A nanobody meets an acidic, greasy patch on a bacterial envelope protein

How does a small protein hold a surface that is oily in some places and negatively charged in others? Oily patches favor side chains that shun water, while acidic groups favor positive charge or hydrogen bonds. A side chain that suits one spot may be a poor guest a few residues away. That is the problem posed here by the target, an Asp23/Gls24 family envelope stress response protein from the Terrabacteria group, shown as a sequence that may be only one domain of it.

The binder is a nanobody, a single antibody domain that makes contact mainly through three loops, CDR1, CDR2 and CDR3. Every structure and every outcome below is computed, not measured in a laboratory. Numbering simply counts along each chain as shown, so it differs from standard antibody numbering.

Target sequence: MALQVSGNLHVSNDVIADIAGKAAMECYGIVGMSSPSLQDGIATLLPANRLRRGIQVTSSEAGIHVDVYVILEYGTNIGTVSQNLIDNITYTLDTYVQVPLDGIDVHVQGVKVRK

Starting nanobody: QVQLVESGGGLVQAGGSLRLSCAASGRTSSIYAMGWFRQAQGKEREFVATIRWSDGVAYYTNSVKGRFTISRDDATNTVYLQMNSLKPEDTAIYYCAAKAYIRDDGGLVRLTYGYWGQGTQVTVSS

The predicted pose of the binder on its target:
């Protein structure tokens, strides 16, 4: 269910999730998006056309809340990556969507090692 | 650390007005937005209003639209809540809150309301 913002703007949660997913994939240190649910306890990378499945958007009186599920590159600084991810998502949503943003949580579902 | 100090609460007759203030101090550069929540006796805390710090865009819960106005003074890191046409249903403890970047024990950063004031009582008599 989409939030209706001041000025009669109506934006669906799926559009918000698509925007957030695209913004997340622009961030250094993120290998890819992952589903919130683990299959047999294993996080699986989502294909490029299903990135929004790694984003959960919920609505409240305080605005939208965005939960982002990612797989990180081994050896990256989790604090820096999550900060950059939140900055990019926040900037993109504030610029293009103009909905009240209640908060953003980042969920690291796995870490991938490069050889 | 960010510290928030509210002021301006009190007793007012229905139909009256009050202005709440909240001054932020400490590491205020991390603040994304400031807002007001309220909690009536026996009820859960509820969102009232928020103002985004970067551009001053404000959002309100439906029950206060047209009656309450949130504003900011970014030079003093102070947010205000002008409350007009007050009703007995507005009686509550009003809390100032700052939405900021918060680092958890695992090093992850989240954007959330992580700083809260002590609250100021607003009582609206019928």
């Amino acid at each position: 269910m989409a939030l209706q913002v001041s000025g009669n703007l109506h934006v669906s949660n799926d559009v918000i999730a698509d925007i957030a997913g695209k913004a997340a994939m622009e961030c250094y240190g993120i290998v890819g998006m992952s589903s919130p649910s683990l299959q047999d306890g294993i996080a699986t990378l989502l294909p490029a056309n299903r990135l929004r499945r790694g984003i959960q958007v919920t609505s409240s009186e305080a605005g939208i809340h965005v939960d982002v599920y990612v797989i990180l590159e081994y050896g990256t600084n989790i604090g820096t990556v999550s900060q950059n991810l939140i900055d990019n998502i926040t900037y993109t949503l504030d610029t293009y969507v103009q909905v009240p943003l209640d908060g953003i949580d980042v969920h690291v579902q796995g870490v991938k090692v490069r050889k | 650390q960010v510290q928030l100090v509210e002021s301006g609460g009190g007793l007012v007759q229905a139909g009256g007005s009050l202005r709440l203030s909240c001054a932020a101090s400490g590491r205020t550069s991390s603040i994304y937005a400031m807002g007001w929540f309220r909690q009536a006796q026996g009820k859960e805390r509820e969102f009232v209003a928020t103002i985004r710090w970067s551009d001053g865009v404000a959002y309100y819960t439906n029950s206060v639209k047209g009656r309450f106005t949130i504003s900011r003074d970014d030079a003093t890191n102070t947010v205000y809540l002008q409350m007009n046409s007050l009703k007995p249903e507005d009686t509550a403890i009003y809390y100032c809150a700052a939405k900021a970047y918060i680092r958890d024990d695992g090093g992850l950063v989240r954007l959330t309301y992580g700083y809260w004031g002590q609250g100021t009582q607003v009582t609206v008599s019928s």

The modelled site combines a helical face (Ile78, Gly79, Ser82, Gln83, Ile86, Asp87, Thr90, Asp94), strand residues including Ile104, Asp105 and Val106, and loops containing Glu61, Ala62 and Pro100 to Asp102. CDR3 covers much of it. Each variant below is compared with the parent, meaning the favored design at that point, and the first parent is the starting nanobody.

Consider Val109 in CDR3. Its side chain lies against the target's Gly79, Ser82, Gln83 and Ile86, and its backbone hydrogen-bonds to Ser82. What does the mutation V109D do, putting an acid in this spot?

Prediction: a large loss, so the parent stays. The model no longer finds a clear placement for the nanobody. A likely reason is that a charged side chain is costly to bury where a small oily one sat.

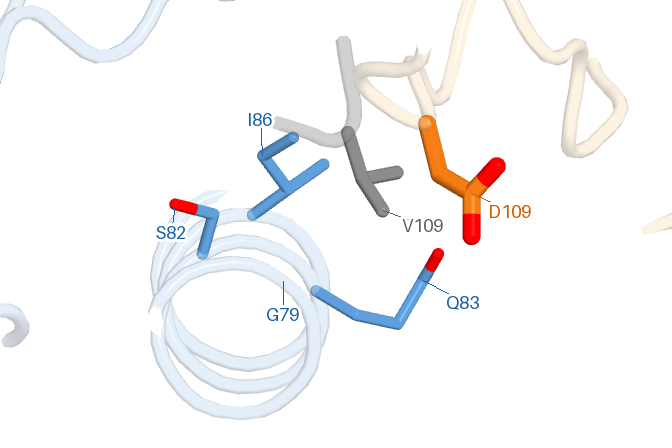
V109D in close-up, with the old side chain gray, the new one orange and the target's Gly79, Ser82, Gln83 and Ile86 blue. These views use one predicted model apiece and draw its polar contacts as dashes; the text follows the consensus of the predictions, so the two can differ.

Next, Arg52 in CDR2. It rests on the target's Asp94 and forms a salt bridge with it. What follows from R52E, which swaps a positive charge for a negative one?

Prediction: the variant strongly underperforms the parent in silico and is set aside. No trustworthy arrangement of the two proteins emerges. Glutamate would probably repel Asp94, where arginine attracted it.

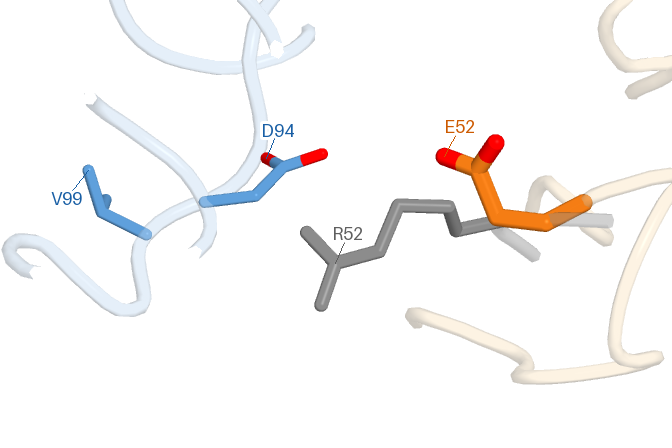
R52E in close-up, with the target's Asp94 and Val99.

Arg103 in CDR3 sits at the margin, only grazing the target's Gly79. Does the mutation R103F, trading a long charged side chain for an aromatic one, matter here?

Prediction: it is computed to be highly unfavorable, and the parent is kept. The modelled complex loses its definition. The parent's slight contact at this position does not explain so large an effect, so the cause stays open.

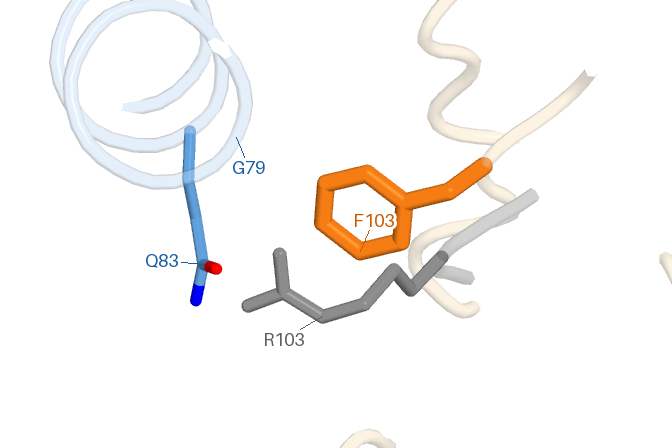
R103F in close-up, with the target's Gly79 and Gln83.

Arg110 in CDR3 lies on the target's Asp105 and is joined to it by a salt bridge. How does R110N fare, with a side chain that is still polar but shorter and uncharged?

Prediction: predicted binding is far weaker, and the parent remains in place. The model cannot settle on how the partners fit. Asparagine has no positive charge to pair with Asp105, which is a plausible reason.

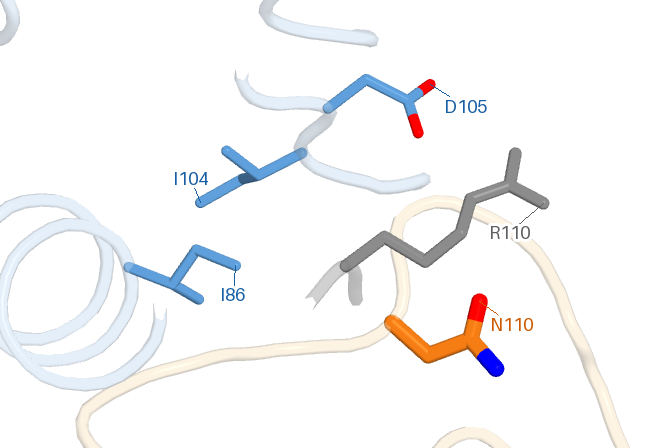
R110N laid onto the parent's pose, with the target's Ile86, Ile104 and Asp105.

Leu111, also in CDR3, packs against the target's Leu101 and Ile104, and its backbone hydrogen-bonds with the backbone of Ile104. What happens with L111T, a smaller and more polar side chain?

Prediction: a large loss; the mutation is not carried forward. The variant has no reliable modelled interface. Threonine offers less oily surface to these oily neighbors, which may be part of the reason.

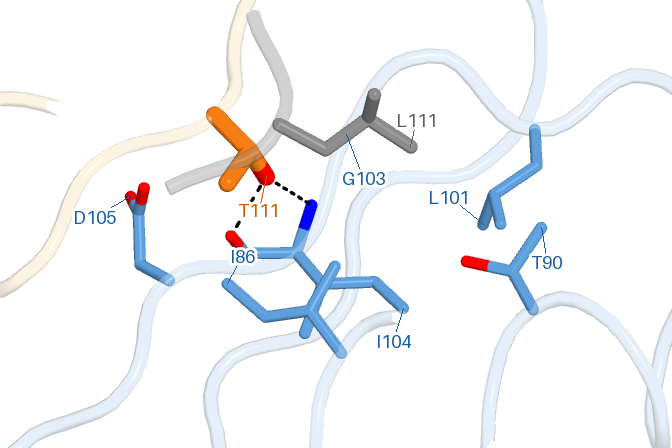
L111T in close-up, with the target's Ile86, Thr90, Leu101, Gly103, Ile104 and Asp105.

Tyr32 in CDR1 touches the target's Thr90 and Asp94 and hydrogen-bonds to Asp94. What does Y32K do, giving up an aromatic ring for a flexible positive charge?

Prediction: the variant outperforms its parent in silico, and Y32K is carried forward. Yet Lys32 itself makes no lasting contact with the target. Elsewhere, Leu111 now reaches Ile86, while Lys99 loses its packing on Asp102 and Val109 its contact with Ile86. These contacts do not clearly explain the gain, though a positive charge near the acids Asp87 and Asp94 may help.

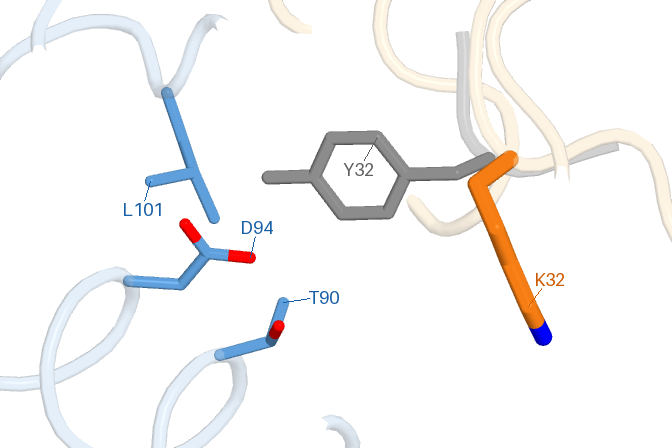
Y32K in close-up, with the target's Thr90, Asp94 and Leu101.

The parent now contains Lys32, and its Leu111 packs on the target's Ile86 and Ile104, with the backbone pairing to Ile104 intact. Could L111W, a much larger aromatic side chain, use this oily ground?

Prediction: the mutation is expected to reduce affinity sharply, so leucine stays. The model gives no dependable position for the variant. Tryptophan is still largely oily, so its bulk is the likelier difficulty.

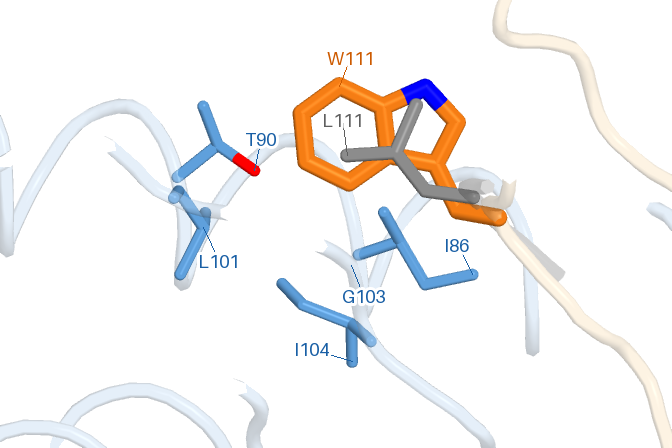
L111W in close-up, with the target's Ile86, Thr90, Leu101, Gly103 and Ile104.

What about a gentler exchange at the same place? L111I keeps the side chain oily and the same size, changing only its shape, against the same Ile86 and Ile104.

Prediction: a plain loss, smaller than those of threonine and tryptophan, and the parent stands. Ile111 still packs on Ile86 and Ile104, adds Gly103 and keeps the backbone hydrogen bond. The contacts therefore don't account for the drop; a subtle preference for leucine's shape is possible.

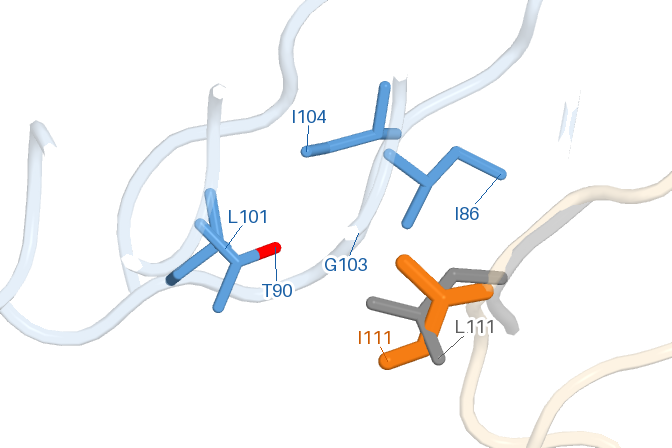
L111I in close-up, with the target's Ile86, Thr90, Leu101, Gly103 and Ile104.

Tyr113, near the end of CDR3, has only light contact with the target's Ala62 and Asp102. Does Y113K, which places a positive charge near that aspartate, change the picture?

Prediction: binding is predicted to be much weaker, and Tyr113 is retained. The complex is no longer modelled with any certainty. The parent's faint contacts do not reveal why, and a nearby acid evidently does not guarantee a benefit from lysine in the model.

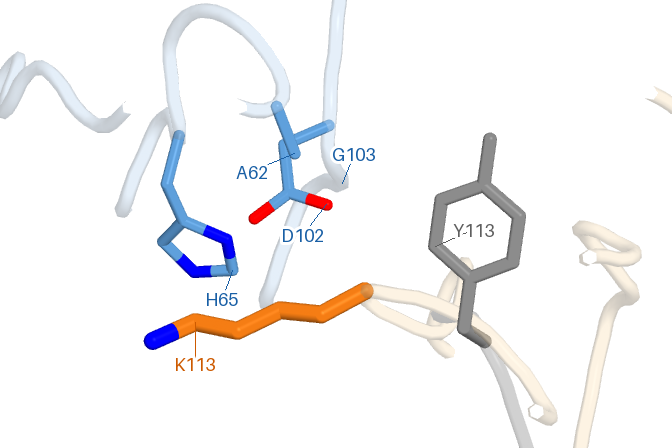
Y113K in close-up, with the target's Ala62, His65, Asp102 and Gly103.

Back to Arg52 in CDR2, still packed on the target's Asp94 and salt-bridged to it. Can the ring and hydroxyl of tyrosine, in R52Y, stand in for the charge?

Prediction: the variant underperforms by a wide margin in silico, leaving the parent unchanged. Its placement on the target is left unresolved. Tyrosine can hydrogen-bond but normally carries no positive charge, so losing the attraction to Asp94 is a reasonable suspect.

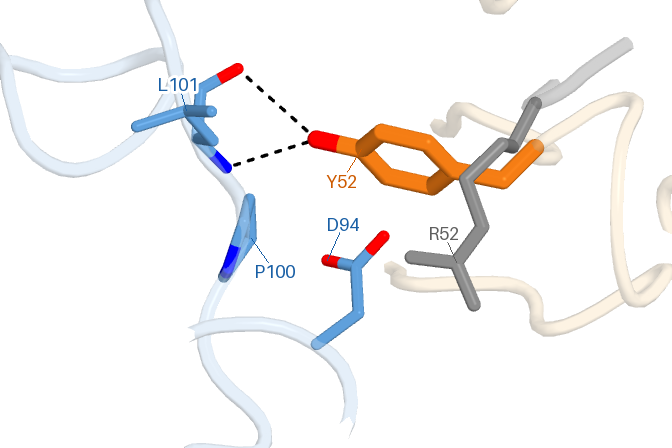
R52Y in close-up, with the target's Asp94, Pro100 and Leu101.

And if the replacement is small, as in R52T? Here, too, the starting point is Arg52's packing and salt bridge with Asp94.

Prediction: a plain loss, less severe than with glutamate or tyrosine, and arginine is kept. Thr52 has no stable contact with the target. Missing charge fits the loss, but does not by itself explain why threonine fares better than tyrosine.

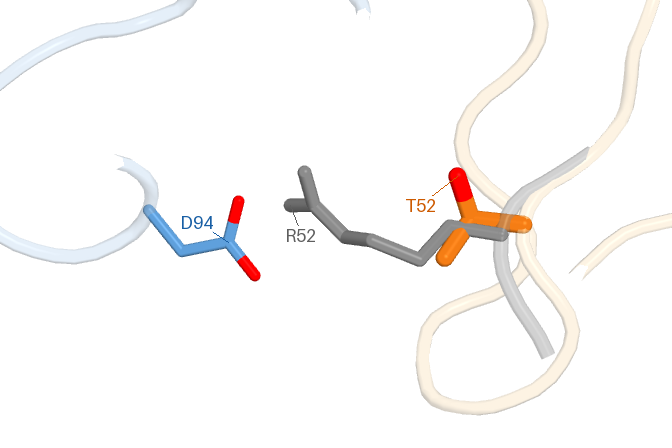
R52T in close-up, with the target's Asp94.

Lys99 in CDR3 uses its side chain to hydrogen-bond to the backbone of the target's Leu101. What does K99L do, exchanging that polar link for an oily side chain?

Prediction: the mutation is computed to be favorable, and K99L joins Y32K in the parent. Leu99 packs on Leu101, and nearby Leu108 gains contact with Ser82. Oily side chains meeting at Leu101 probably suit this spot better than the single hydrogen bond.

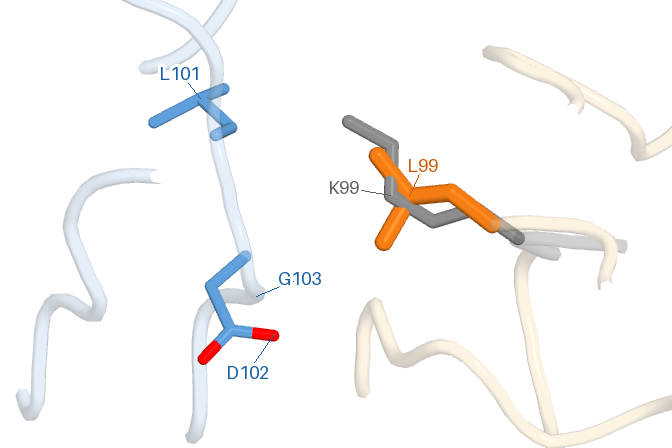
K99L in close-up, with the target's Leu101, Asp102 and Gly103.

With Lys32 and Leu99 both in the parent, Arg52 still holds the target's Asp94 by packing and a salt bridge. Does R52K, which keeps the charge on a different side chain, alter the result?

Prediction: essentially no change, so the parent keeps arginine. Lys52 retains the salt bridge, though not the packing. Positive charge appears to be the feature that matters most at this position.

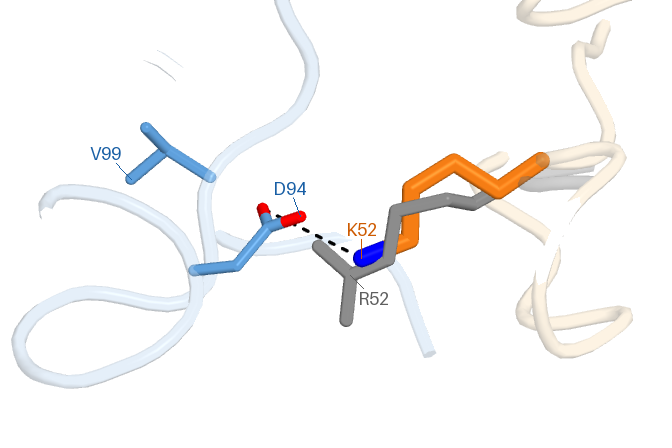
R52K in close-up, with the target's Asp94 and Val99.

Val109 in this parent packs on the target's Gly79, Ser82 and Gln83, while its backbone hydrogen-bonds to Ser82. How much of the side chain is needed? V109A trims it to a single methyl group.

Prediction: the variant comes out level with the parent, which is retained. Ala109 keeps the backbone hydrogen bond and touches Ser82 and Gln83. Tyr101 also gains packing on Asp87, and Arg103 packs on Gly79 and hydrogen-bonds to Gln83. A small, uncharged side chain seems sufficient here.

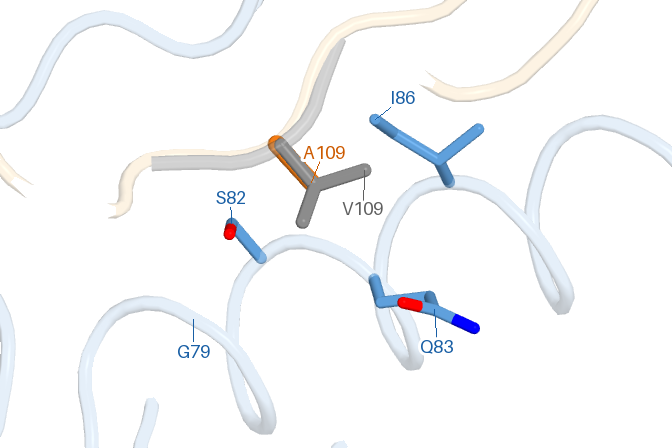
V109A in close-up, with the target's Gly79, Ser82, Gln83 and Ile86.

Tyr101 in CDR3 packs on the target's Gln83 and Ile86 and hydrogen-bonds to Asp87. What does Y101W, a larger aromatic side chain that can also hydrogen-bond, bring?

Prediction: predicted binding is about the same, and the mutation is not adopted. Trp101 packs on Gln83 and Asp87 and still hydrogen-bonds to Asp87, while the binder's Lys32 gains a salt bridge with that same acid. Both side chains pair an aromatic surface with hydrogen-bonding ability, which may be why they are interchangeable.

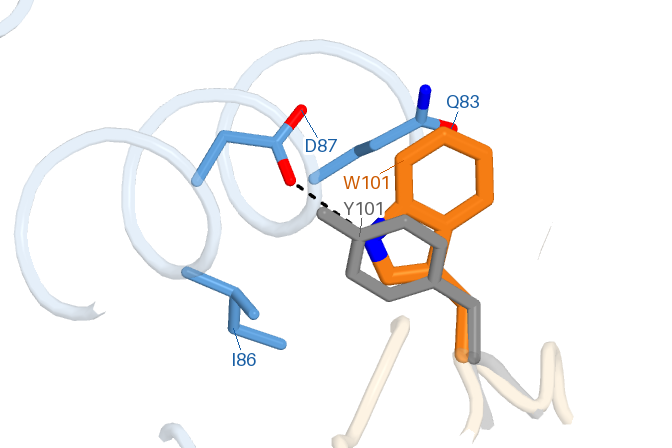
Y101W in close-up, with the target's Gln83, Ile86 and Asp87.

Leu99, now part of the parent, packs on the target's Leu101. Would another oily residue serve as well, as in L99P?

Prediction: a large loss, and leucine remains. Pro99 makes no lasting contact with the target. Phe37 lets go of Ala62, and Leu108 leaves Ile78 and Ser82 for Asp105 and His107, while Arg103 gains packing on Gly79. Proline's smaller side chain may fail to fill leucine's place, though the wider rearrangement could matter as much.

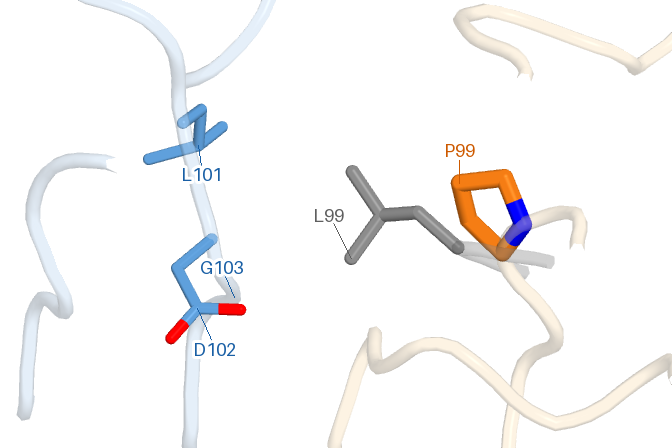
L99P in close-up, with the target's Leu101, Asp102 and Gly103.

The favored design overall is thus the starting nanobody with two mutations, Y32K and K99L. Each gave a predicted gain when added, and together they give a large predicted gain over the start, with a confidently modelled interface.

Final nanobody: QVQLVESGGGLVQAGGSLRLSCAASGRTSSIKAMGWFRQAQGKEREFVATIRWSDGVAYYTNSVKGRFTISRDDATNTVYLQMNSLKPEDTAIYYCAALAYIRDDGGLVRLTYGYWGQGTQVTVSS

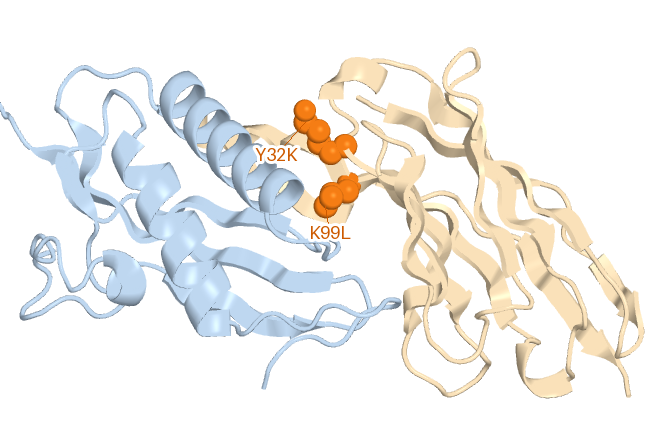
The whole final complex, with the target pale blue, the binder pale orange and the side chains that differ from the start shown as orange spheres.

What does this target want from a binder? The predictions favor positive charge opposite its acids: arginine or lysine at position 52 for Asp94, and arginine at 110 for Asp105, where only asparagine was tried instead. Lysine at 32 is also favored over tyrosine, though its benefit is not explained by a steady contact.

The oily ground calls for fitted side chains. Leucine is favored at 99, beside Leu101, over both lysine and proline, and at 111, beside Ile86 and Ile104, over threonine, tryptophan and even isoleucine. Position 109 accepts valine or alanine, and 101 accepts tyrosine or tryptophan near Gln83 and Asp87.

The predictions advise against acids at 52 and 109, and against assuming that any oily residue, or any positive charge, will do. Arg103 and Tyr113 deserve caution as well: they touch the target only lightly, yet the one replacement tried at each brought a large predicted loss.